The target is DNA topoisomerase (ATP-hydrolyzing).

Target sequence: MAARARVAAKKAREVTRRKSALDVASLPGKLADCSSKSPEECEIFLVEGDSAGGSTKSGRDSRTQAILPLRGKILNVEKARLDRILNNNEIRQMITAFGTGIGGDFDLAKARYHKIVIMTDADVDGAHIRTLLLTFFYRFMRPLIEAGYVYIAQPPLYKLTQGKQKYYVYNDRELDKLKSELNPTPKWSIARYKGLGEMNADQLWETTMNPEHRALLQVKLEDAIEADQTFEMLMGDVVENRRQFIEDNAVMQT

Starting nanobody sequence, numbered sequentially: EVQLVESGGGLVQPGGSLRLSCAASGFTFSDYSMSWVRQAPGKGLEWVATIYRIFGTTHYVDSVKGRFTISRDNAKKSLYLQMNSLRAEDTAVYYCAKVARGRRGFDSRGQGTLVTVSS

Here is the predicted structure of the unmutated complex.
Amino acid sequence: MAARARVAAKKAREVTRRKSALDVASLPGKLADCSSKSPEECEIFLVEGDSAGGSTKSGRDSRTQAILPLRGKILNVEKARLDRILNNNEIRQMITAFGTGIGGDFDLAKARYHKIVIMTDADVDGAHIRTLLLTFFYRFMRPLIEAGYVYIAQPPLYKLTQGKQKYYVYNDRELDKLKSELNPTPKWSIARYKGLGEMNADQLWETTMNPEHRALLQVKLEDAIEADQTFEMLMGDVVENRRQFIEDNAVMQT
Amino acid sequence: EVQLVESGGGLVQPGGSLRLSCAASGFTFSDYSMSWVRQAPGKGLEWVATIYRIFGTTHYVDSVKGRFTISRDNAKKSLYLQMNSLRAEDTAVYYCAKVARGRRGFDSRGQGTLVTVSS
């Protein structure tokens, strides 16, 4: 593990140096960067898919919010291929965009953004992408998590409309509460959002990106540890290794 | 005192269904991710599924994907496993497990409930 981490850190450092020795065209072409020069106010949204990326680019505050679209299916990784994760073009684009390097060469002071926001659909594929990204950050950029720079976006699950009034609702409990508080007249209607692509730019801004109304979940170190464990359980090819891990870490309830 | 009490196991024919429940007490249930693990006769523990505290995200071992559904009810402090299209290889004692925070692994599990899939 330590030797592989040093090799991975060396590769990332070499990529970063080449980028530093190159012109501004070294940043990823897909990156819609923000214009502010103050990293403490800058945010990067990692958005699954090019189509959802288009709506976020249109709805964002371009002064402080950068958008990097990610292709979700290209992020499939097996445990036996961990050293190959850094060959993945999407991973390399993130490293370049963050400006920090990885592993032993990681430098938080070089972070180009003080908020890194994972923005995926609430489905199974989105969950896989979140787990992979958190595992990657945990293994190669742990200080990013420890500094509190990593967040998960919470887009709404429902839109409730009553007359001209509209309400964006983020979970079933909030929906039930809202139903009990609303007058039955005029009749209200509910639409469930199936994914980010169903929201237009204004909706994404107001519900998910606007700092005044959004709800971001800050990732804690314990969340990343859980993601790393899940990644090993899902990607472990040797049944004995998964069994031994569970037995070593289980305790008997007494 | 943390307590996890599983129920809902039994004898069922292949292709059948069962719903397992786990009643939790002694901790703030909503603060923890929860898992089902199982132990087949003569074998070690196998992780089956986890439901995360954040967003209710779920993950499953490949052998049960599409057949099992993990869910939770934070208000009732309960964890569930809906098991459909059961197979003989699903025969095991099923344990409800509380996922540790701040370290890898599980810090508690219950006594288990036996599921036997046999014709």
């Amino acid at each position: 593990m330590a030797a592989r981490a040093r090799v991975a850190a060396k590769k990332a450092r070499e990529v970063t140096r080449r980028k530093s020795a190159l012109d501004v065209a070294s940043l990823p072409g897909k990156l819609a960067d923000c214009s502010s020069k103050s990293p403490e106010e800058c945010e990067i949204f990692l958005v699954e898919g090019d189509s959802a990326g288009g709506s976020t680019k249109s709805g964002r505050d371009s002064r402080t919010q950068a958008i990097l679209p990610l292709r979700g299916k290209i992020l499939n990784v097996e445990k036996a291929r961990l050293d190959r994760i850094l060959n993945n073009n999407e991973i390399r684009q993130m490293i370049t965009a963050f400006g920090t390097g990885i592993g032993g060469d990681f430098d938080l002071a070089k972070a180009r953004y003080h908020k890194i926001v994972i923005m995926t659909d609430a489905d199974v594929d989105g969950a896989h992408i979140r787990t992979l990204l958190l595992t990657f950050f945990y293994r190669f950029m742990r200080p990013l998590i420890e500094a509190g720079y990593v967040y998960i976006a919470q887009p709404p699950l429902y839109k409730l409309t009553q007359g001209k009034q509209k309400y964006y609702v983020y979970n079933d409990r909030e929906l039930d509460k809202l139903k009990s508080e609303l007058n039955p007249t005029p009749k209200w209607s509910i639409a469930r959002y199936k994914g980010l692509g169903e929201m237009n730019a204004d909706q994404l801004w107001e519900t998910t990106m606007n700092p005044e109304h959004r709800a971001l979940l800050q990732v804690k170190l314990e969340d990343a540890i859980e993601a790393d464990q899940t990644f090993e359980m899902l990607m472990g090819d040797v049944v004995e290794n998964r069994r031994q891990f569970i037995e070593d870490n289980a305790v008997m309830q007494t | 005192e943390v307590q996890l009490v599983e129920s809902g196991g039994g004898l069922v024919q292949p292709g059948g269904s069962l719903r397992l429940s786990c009643a939790a007490s002694g901790f703030t249930f909503s603060d923890y991710s929860m898992s089902w693990v199982r132990q087949a006769p003569g074998k070690g523990l196998e992780w089956v599924a986890t439901i995360y505290r954040i967003f209710g995200t779920t993950h499953y071992v490949d052998s049960v994907k599409g057949r099992f559904t993990i869910s939770r009810d934070n208000a009732k402090k309960s964890l569930y496993l809906q098991m459909n299209s059961l197979r003989a290889e699903d025969t095991a004692v099923y344990y409800c497990a509380k996922v540790a925070r701040g370290r890898r692994g599980f810090d508690s599990r219950g006594q288990g409930t036996l599921v036997t899939v046999s014709s």

All structures and changes in binding described here come from computational predictions, not measurements.

The first variant, R104E in CDR3, is a poorer predicted binder than the starting design, which remains the reference. The mutation turns a positive charge into a negative one, but neither design is placed reliably on the target, so contacts cannot explain the result.

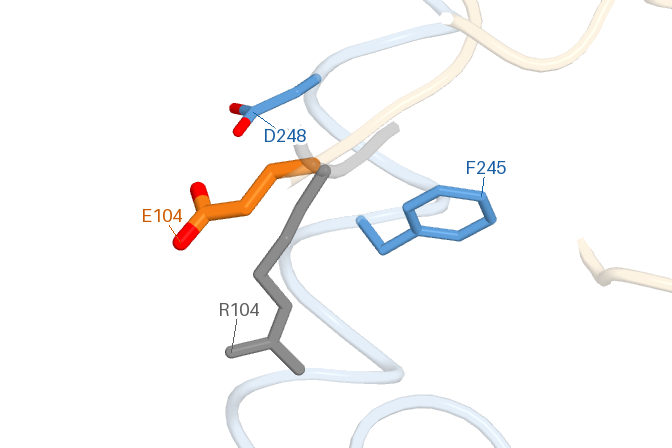
R104E near target F245 and D248, with the old binder laid onto the new pose (old side chain gray, new one orange, target residues blue). The close-ups each come from a single predicted structure, whose polar contacts are dashed; the text goes by what most predictions agree on, which may be fewer bonds.

With D107Y, at the end of CDR3, predicted binding is also weaker. A small acidic side chain becomes a large aromatic one, and the pose is again too uncertain to interpret. The reference keeps D107.

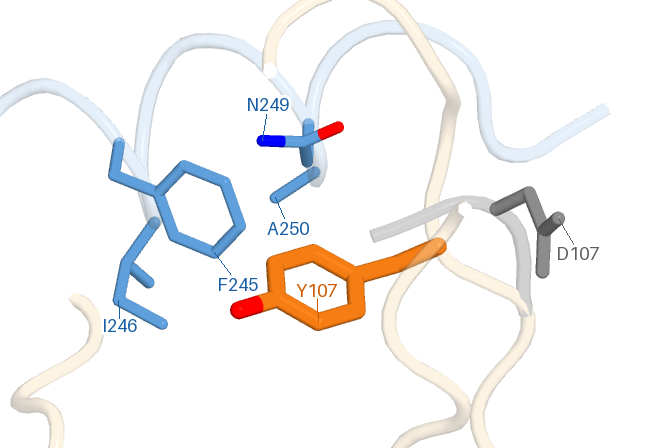
D107Y near target F245, I246, N249 and A250, with the old binder laid onto the new pose.

F55A in CDR2 strengthens predicted binding and becomes the reference. The nanobody now has a well-defined pose, in which A55 only grazes target R130 and L217. The phenyl ring may have been too bulky for this spot between a helix and a strand, although its own contacts are unknown.

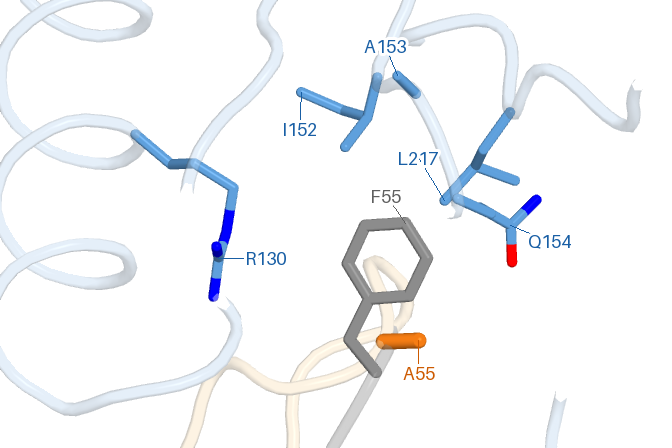
F55A with target R130, I152, Q154 and L217.

The CDR3 pair R103Y and R104F gives a much poorer predicted binder and is dropped. In the reference, R103 has no consistent partner, while R104 lies against target F245. Replacing both flexible, charged side chains with aromatic rings leaves no dependable pose, and the loss cannot be assigned to either mutation alone.

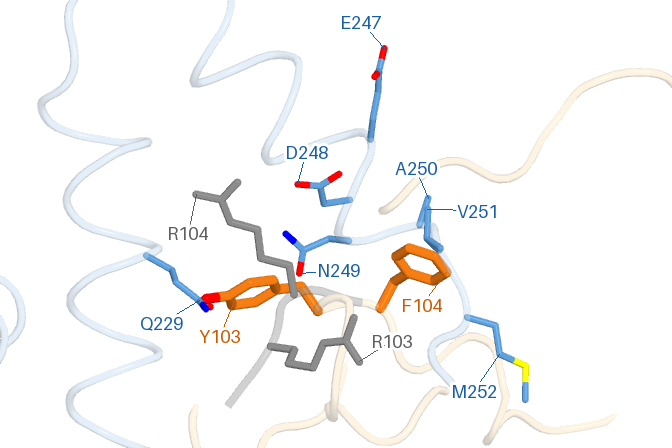
R103Y and R104F laid onto the reference pose, near target Q229 and E247 through M252.

Predicted binding is much weaker with F106N, also in CDR3. F106 rests on target A250, and its backbone hydrogen-bonds to that of target V251. Asparagine could in principle keep the backbone bond, yet the variant's placement is uncertain, suggesting that the nonpolar ring helps hold the loop in place.

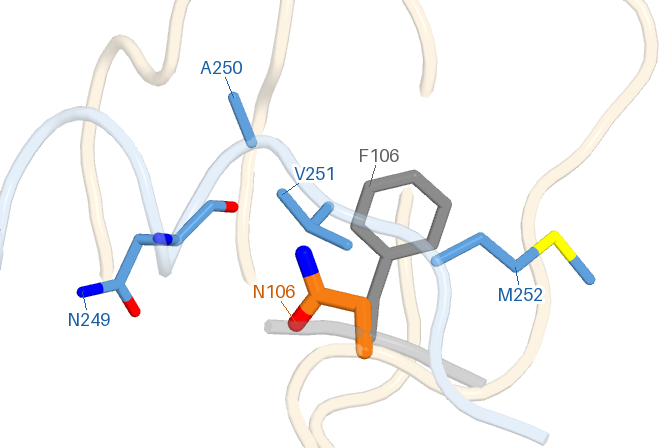
F106N laid onto the reference pose, beside target N249 through M252.

F106Y, at the same position, is a poorer predicted binder than the reference, so F106 stays. Tyrosine retains the ring that meets target A250 and costs less than asparagine, but the pose is still unresolved. The added hydroxyl may be too polar or too bulky here.

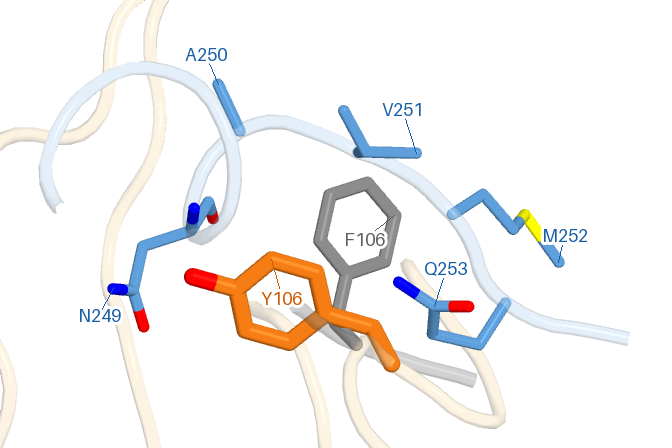
F106Y laid onto the reference pose, beside target N249 through Q253.

The neighboring mutation G105P greatly weakens predicted binding and is not kept. G105 makes only glancing contact with target N249, and the proline variant has no clear pose. With so little direct contact to lose, a likely cause lies in the backbone: proline restricts its shape and removes its hydrogen-bond donor.

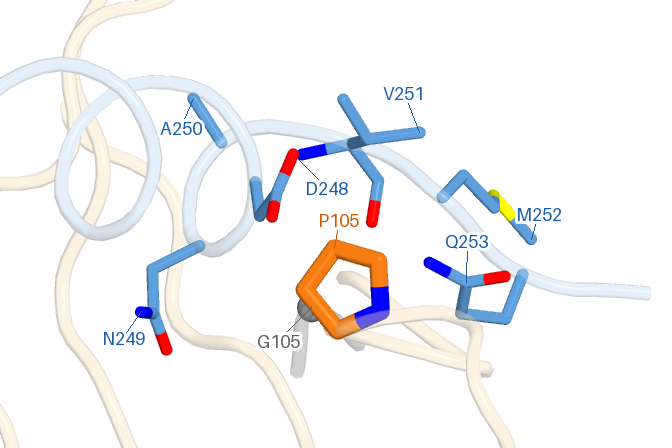
G105P laid onto the reference pose, along target D248 through Q253.

Together, S33G in CDR1 and A55G in CDR2 make a better predicted binder, and both enter the reference. Position 33 trades a hydrogen bond to target E226 for a faint contact, while position 55 still brushes target L217 but no longer R130. Elsewhere, binder Y52 switches its hydrogen bond from target T230 to T131, binder I54 loses its packing against target L217, and binder R104 comes near the like-charged target R139. These changes do not readily explain the gain. Smaller residues may let the loops settle differently, but this variant does not separate the two mutations.

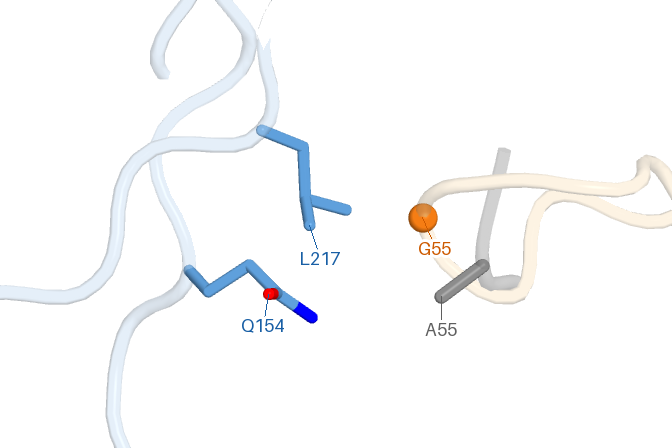
A55G with target Q154 and L217.

Combining Y52H and H59D in CDR2 makes predicted binding much weaker, and neither is retained. In the reference, Y52 hydrogen-bonds to target T131 and sits against E226, A227 and T230. Binder H59 nestles among target A127, H128, T131, T230 and L234, with hydrogen bonds to T131 and the A127 backbone. Both thus bridge two target helices, whereas the variant cannot be placed with confidence. A smaller ring at 52, a partly buried charge at 59, or both could be responsible.

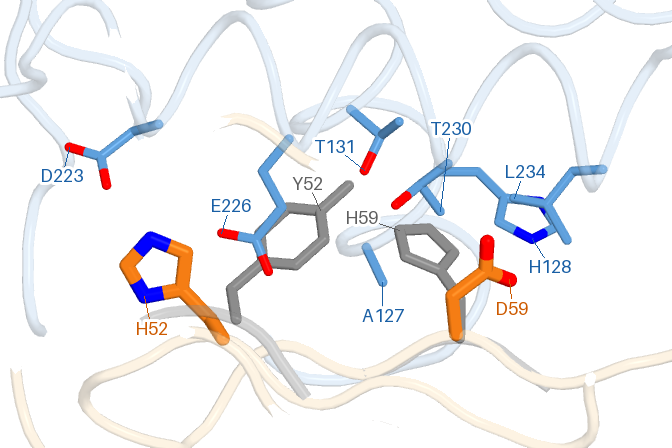
Y52H and H59D laid onto the reference pose, among target A127, H128, T131, E226, T230 and L234.

The CDR1 reversion G33S is a far poorer predicted binder, so G33 stays. Glycine scarcely meets target E226, and restoring serine yields an uncertain pose rather than the earlier hydrogen bond. This isolates a preference for glycine, perhaps for space or backbone freedom. Its size may depend on context, since S33 allowed a defined pose alongside A55.

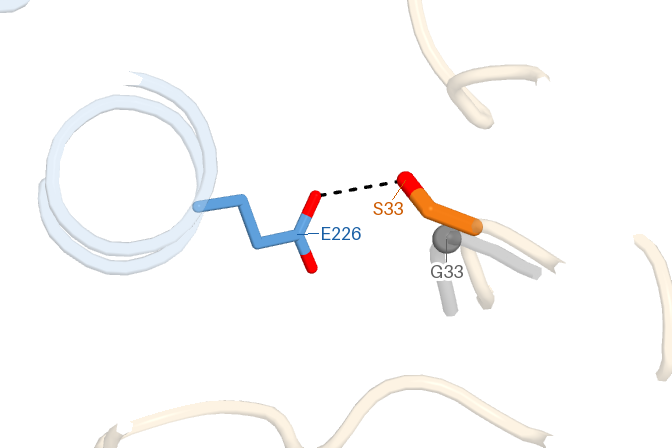
G33S next to target E226.

With I54N in CDR2, predicted binding falls sharply. I54 packs against target I152 and D223, while the asparagine variant has no trustworthy placement. A polar amide is probably a poor partner for the hydrocarbon side chain of I152.

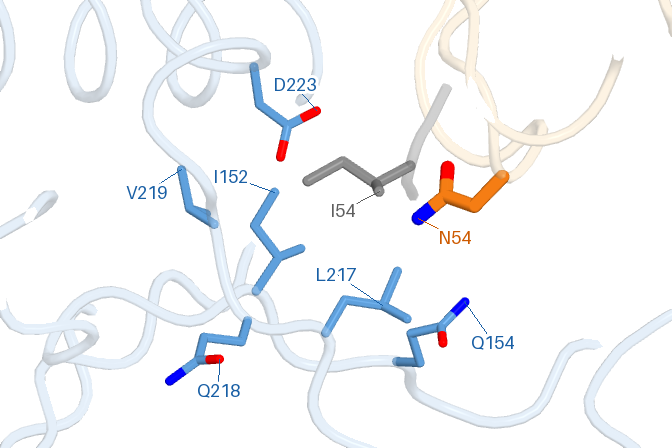
I54N laid onto the reference pose, near target I152, L217, V219 and D223.

I54L is likewise a much poorer predicted binder, leaving I54 in the reference. Leucine matches isoleucine in size and nonpolar character, yet the pose that brings this position to target I152 and D223 is no longer secure. Taken with I54N, this suggests that the site depends on isoleucine's shape, branched close to the backbone, and not on hydrophobicity alone.

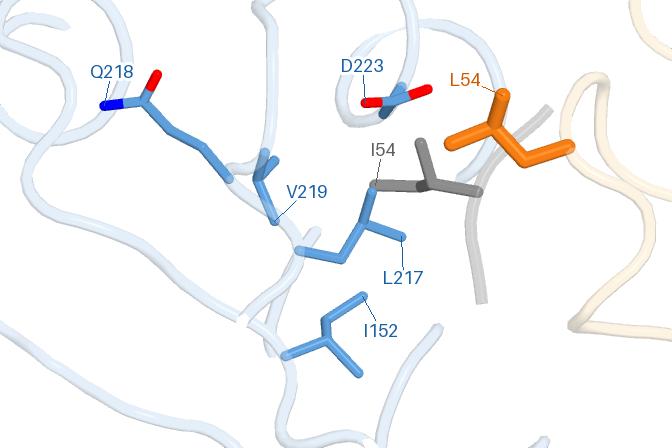
I54L with target I152, L217, V219 and D223.

Predicted binding is stronger with Y52F in CDR2, which becomes the reference. The hydrogen bond to target T131 disappears with the hydroxyl, but the ring keeps its place against target E226, A227 and T230, and binder I54 regains its packing with target L217. Ring packing therefore appears to matter more than the polar bond, which may not repay the cost of stripping water from the hydroxyl.

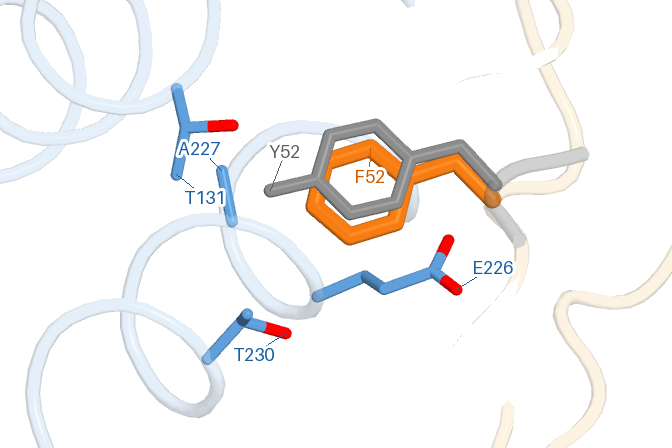
Y52F with target T131, E226, A227 and T230.

G55A, which returns alanine to CDR2, gives a better predicted binder and is kept. Where G55 only skims target L217, the methyl group of A55 packs against target I152, plausibly filling a small nonpolar gap. This suggests that the earlier gain from S33G with A55G owed more to position 33, although position 52 has since changed as well.

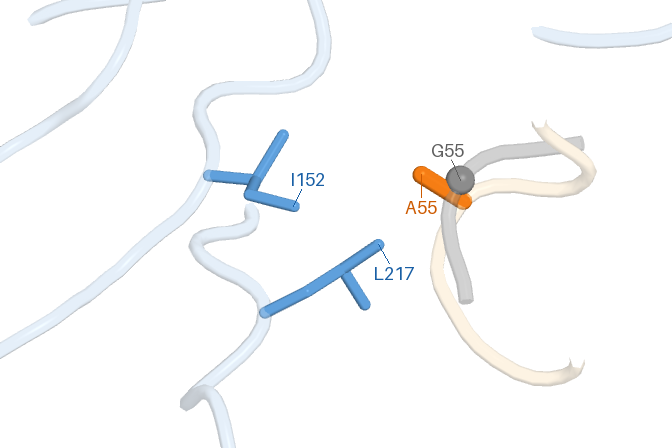
G55A with target I152 and L217.

This last variant is the best of the series and differs from the start by S33G, Y52F and F55A. Its predicted binding is far stronger than that of the starting design, and its interface is modelled with moderate confidence.

Final sequence: EVQLVESGGGLVQPGGSLRLSCAASGFTFSDYGMSWVRQAPGKGLEWVATIFRIAGTTHYVDSVKGRFTISRDNAKKSLYLQMNSLRAEDTAVYYCAKVARGRRGFDSRGQGTLVTVSS

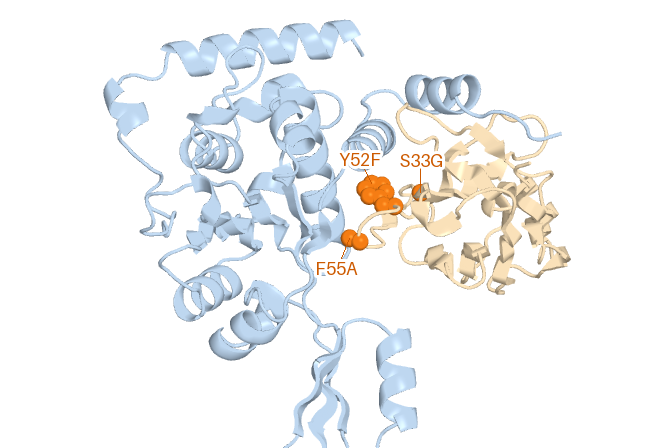
The final complex, with the target pale blue, the binder pale orange and the side chains that differ from the start as orange spheres.

For this target, the predictions favor a closely fitted CDR2. That means phenylalanine at 52 against target T131, E226, A227 and T230, isoleucine at 54 against target I152, L217, V219 and D223, and a small alanine at 55 against target I152, with glycine at 33 in CDR1. Polar contacts surround this core: binder H59 and T57 hydrogen-bond to target T131 and R130, respectively. Binder R53, R101 and R104 form salt bridges with D223, E222 and D228, in that order, on an acidic target helix, and framework D73 pairs with target R173. Of these polar positions, only 104 is varied alone, so their importance rests mainly on the modelled structure.

In CDR3, the predictions favor glycine at 105 and phenylalanine at 106, although their partners shift during the series. In the final complex, the G105 backbone bonds to target Q229, while F106 packs against target I246 and pairs backbone to backbone with target N249. Untested framework residues extend the interface: L45 and W47 cover the nonpolar surface around target I246, and the backbones of V2 and R109 bond to the target's C-terminal tail.

The predictions disfavor a bulky ring at binder position 55, leucine or asparagine at 54, serine at 33, glutamate at 104, proline at 105, added polarity at 106 and tyrosine at 107, as well as the pairs R103Y with R104F and Y52H with H59D. At 33 and 52, a side-chain hydrogen bond is not sufficient reason to keep a residue, since the better predicted binders do without it.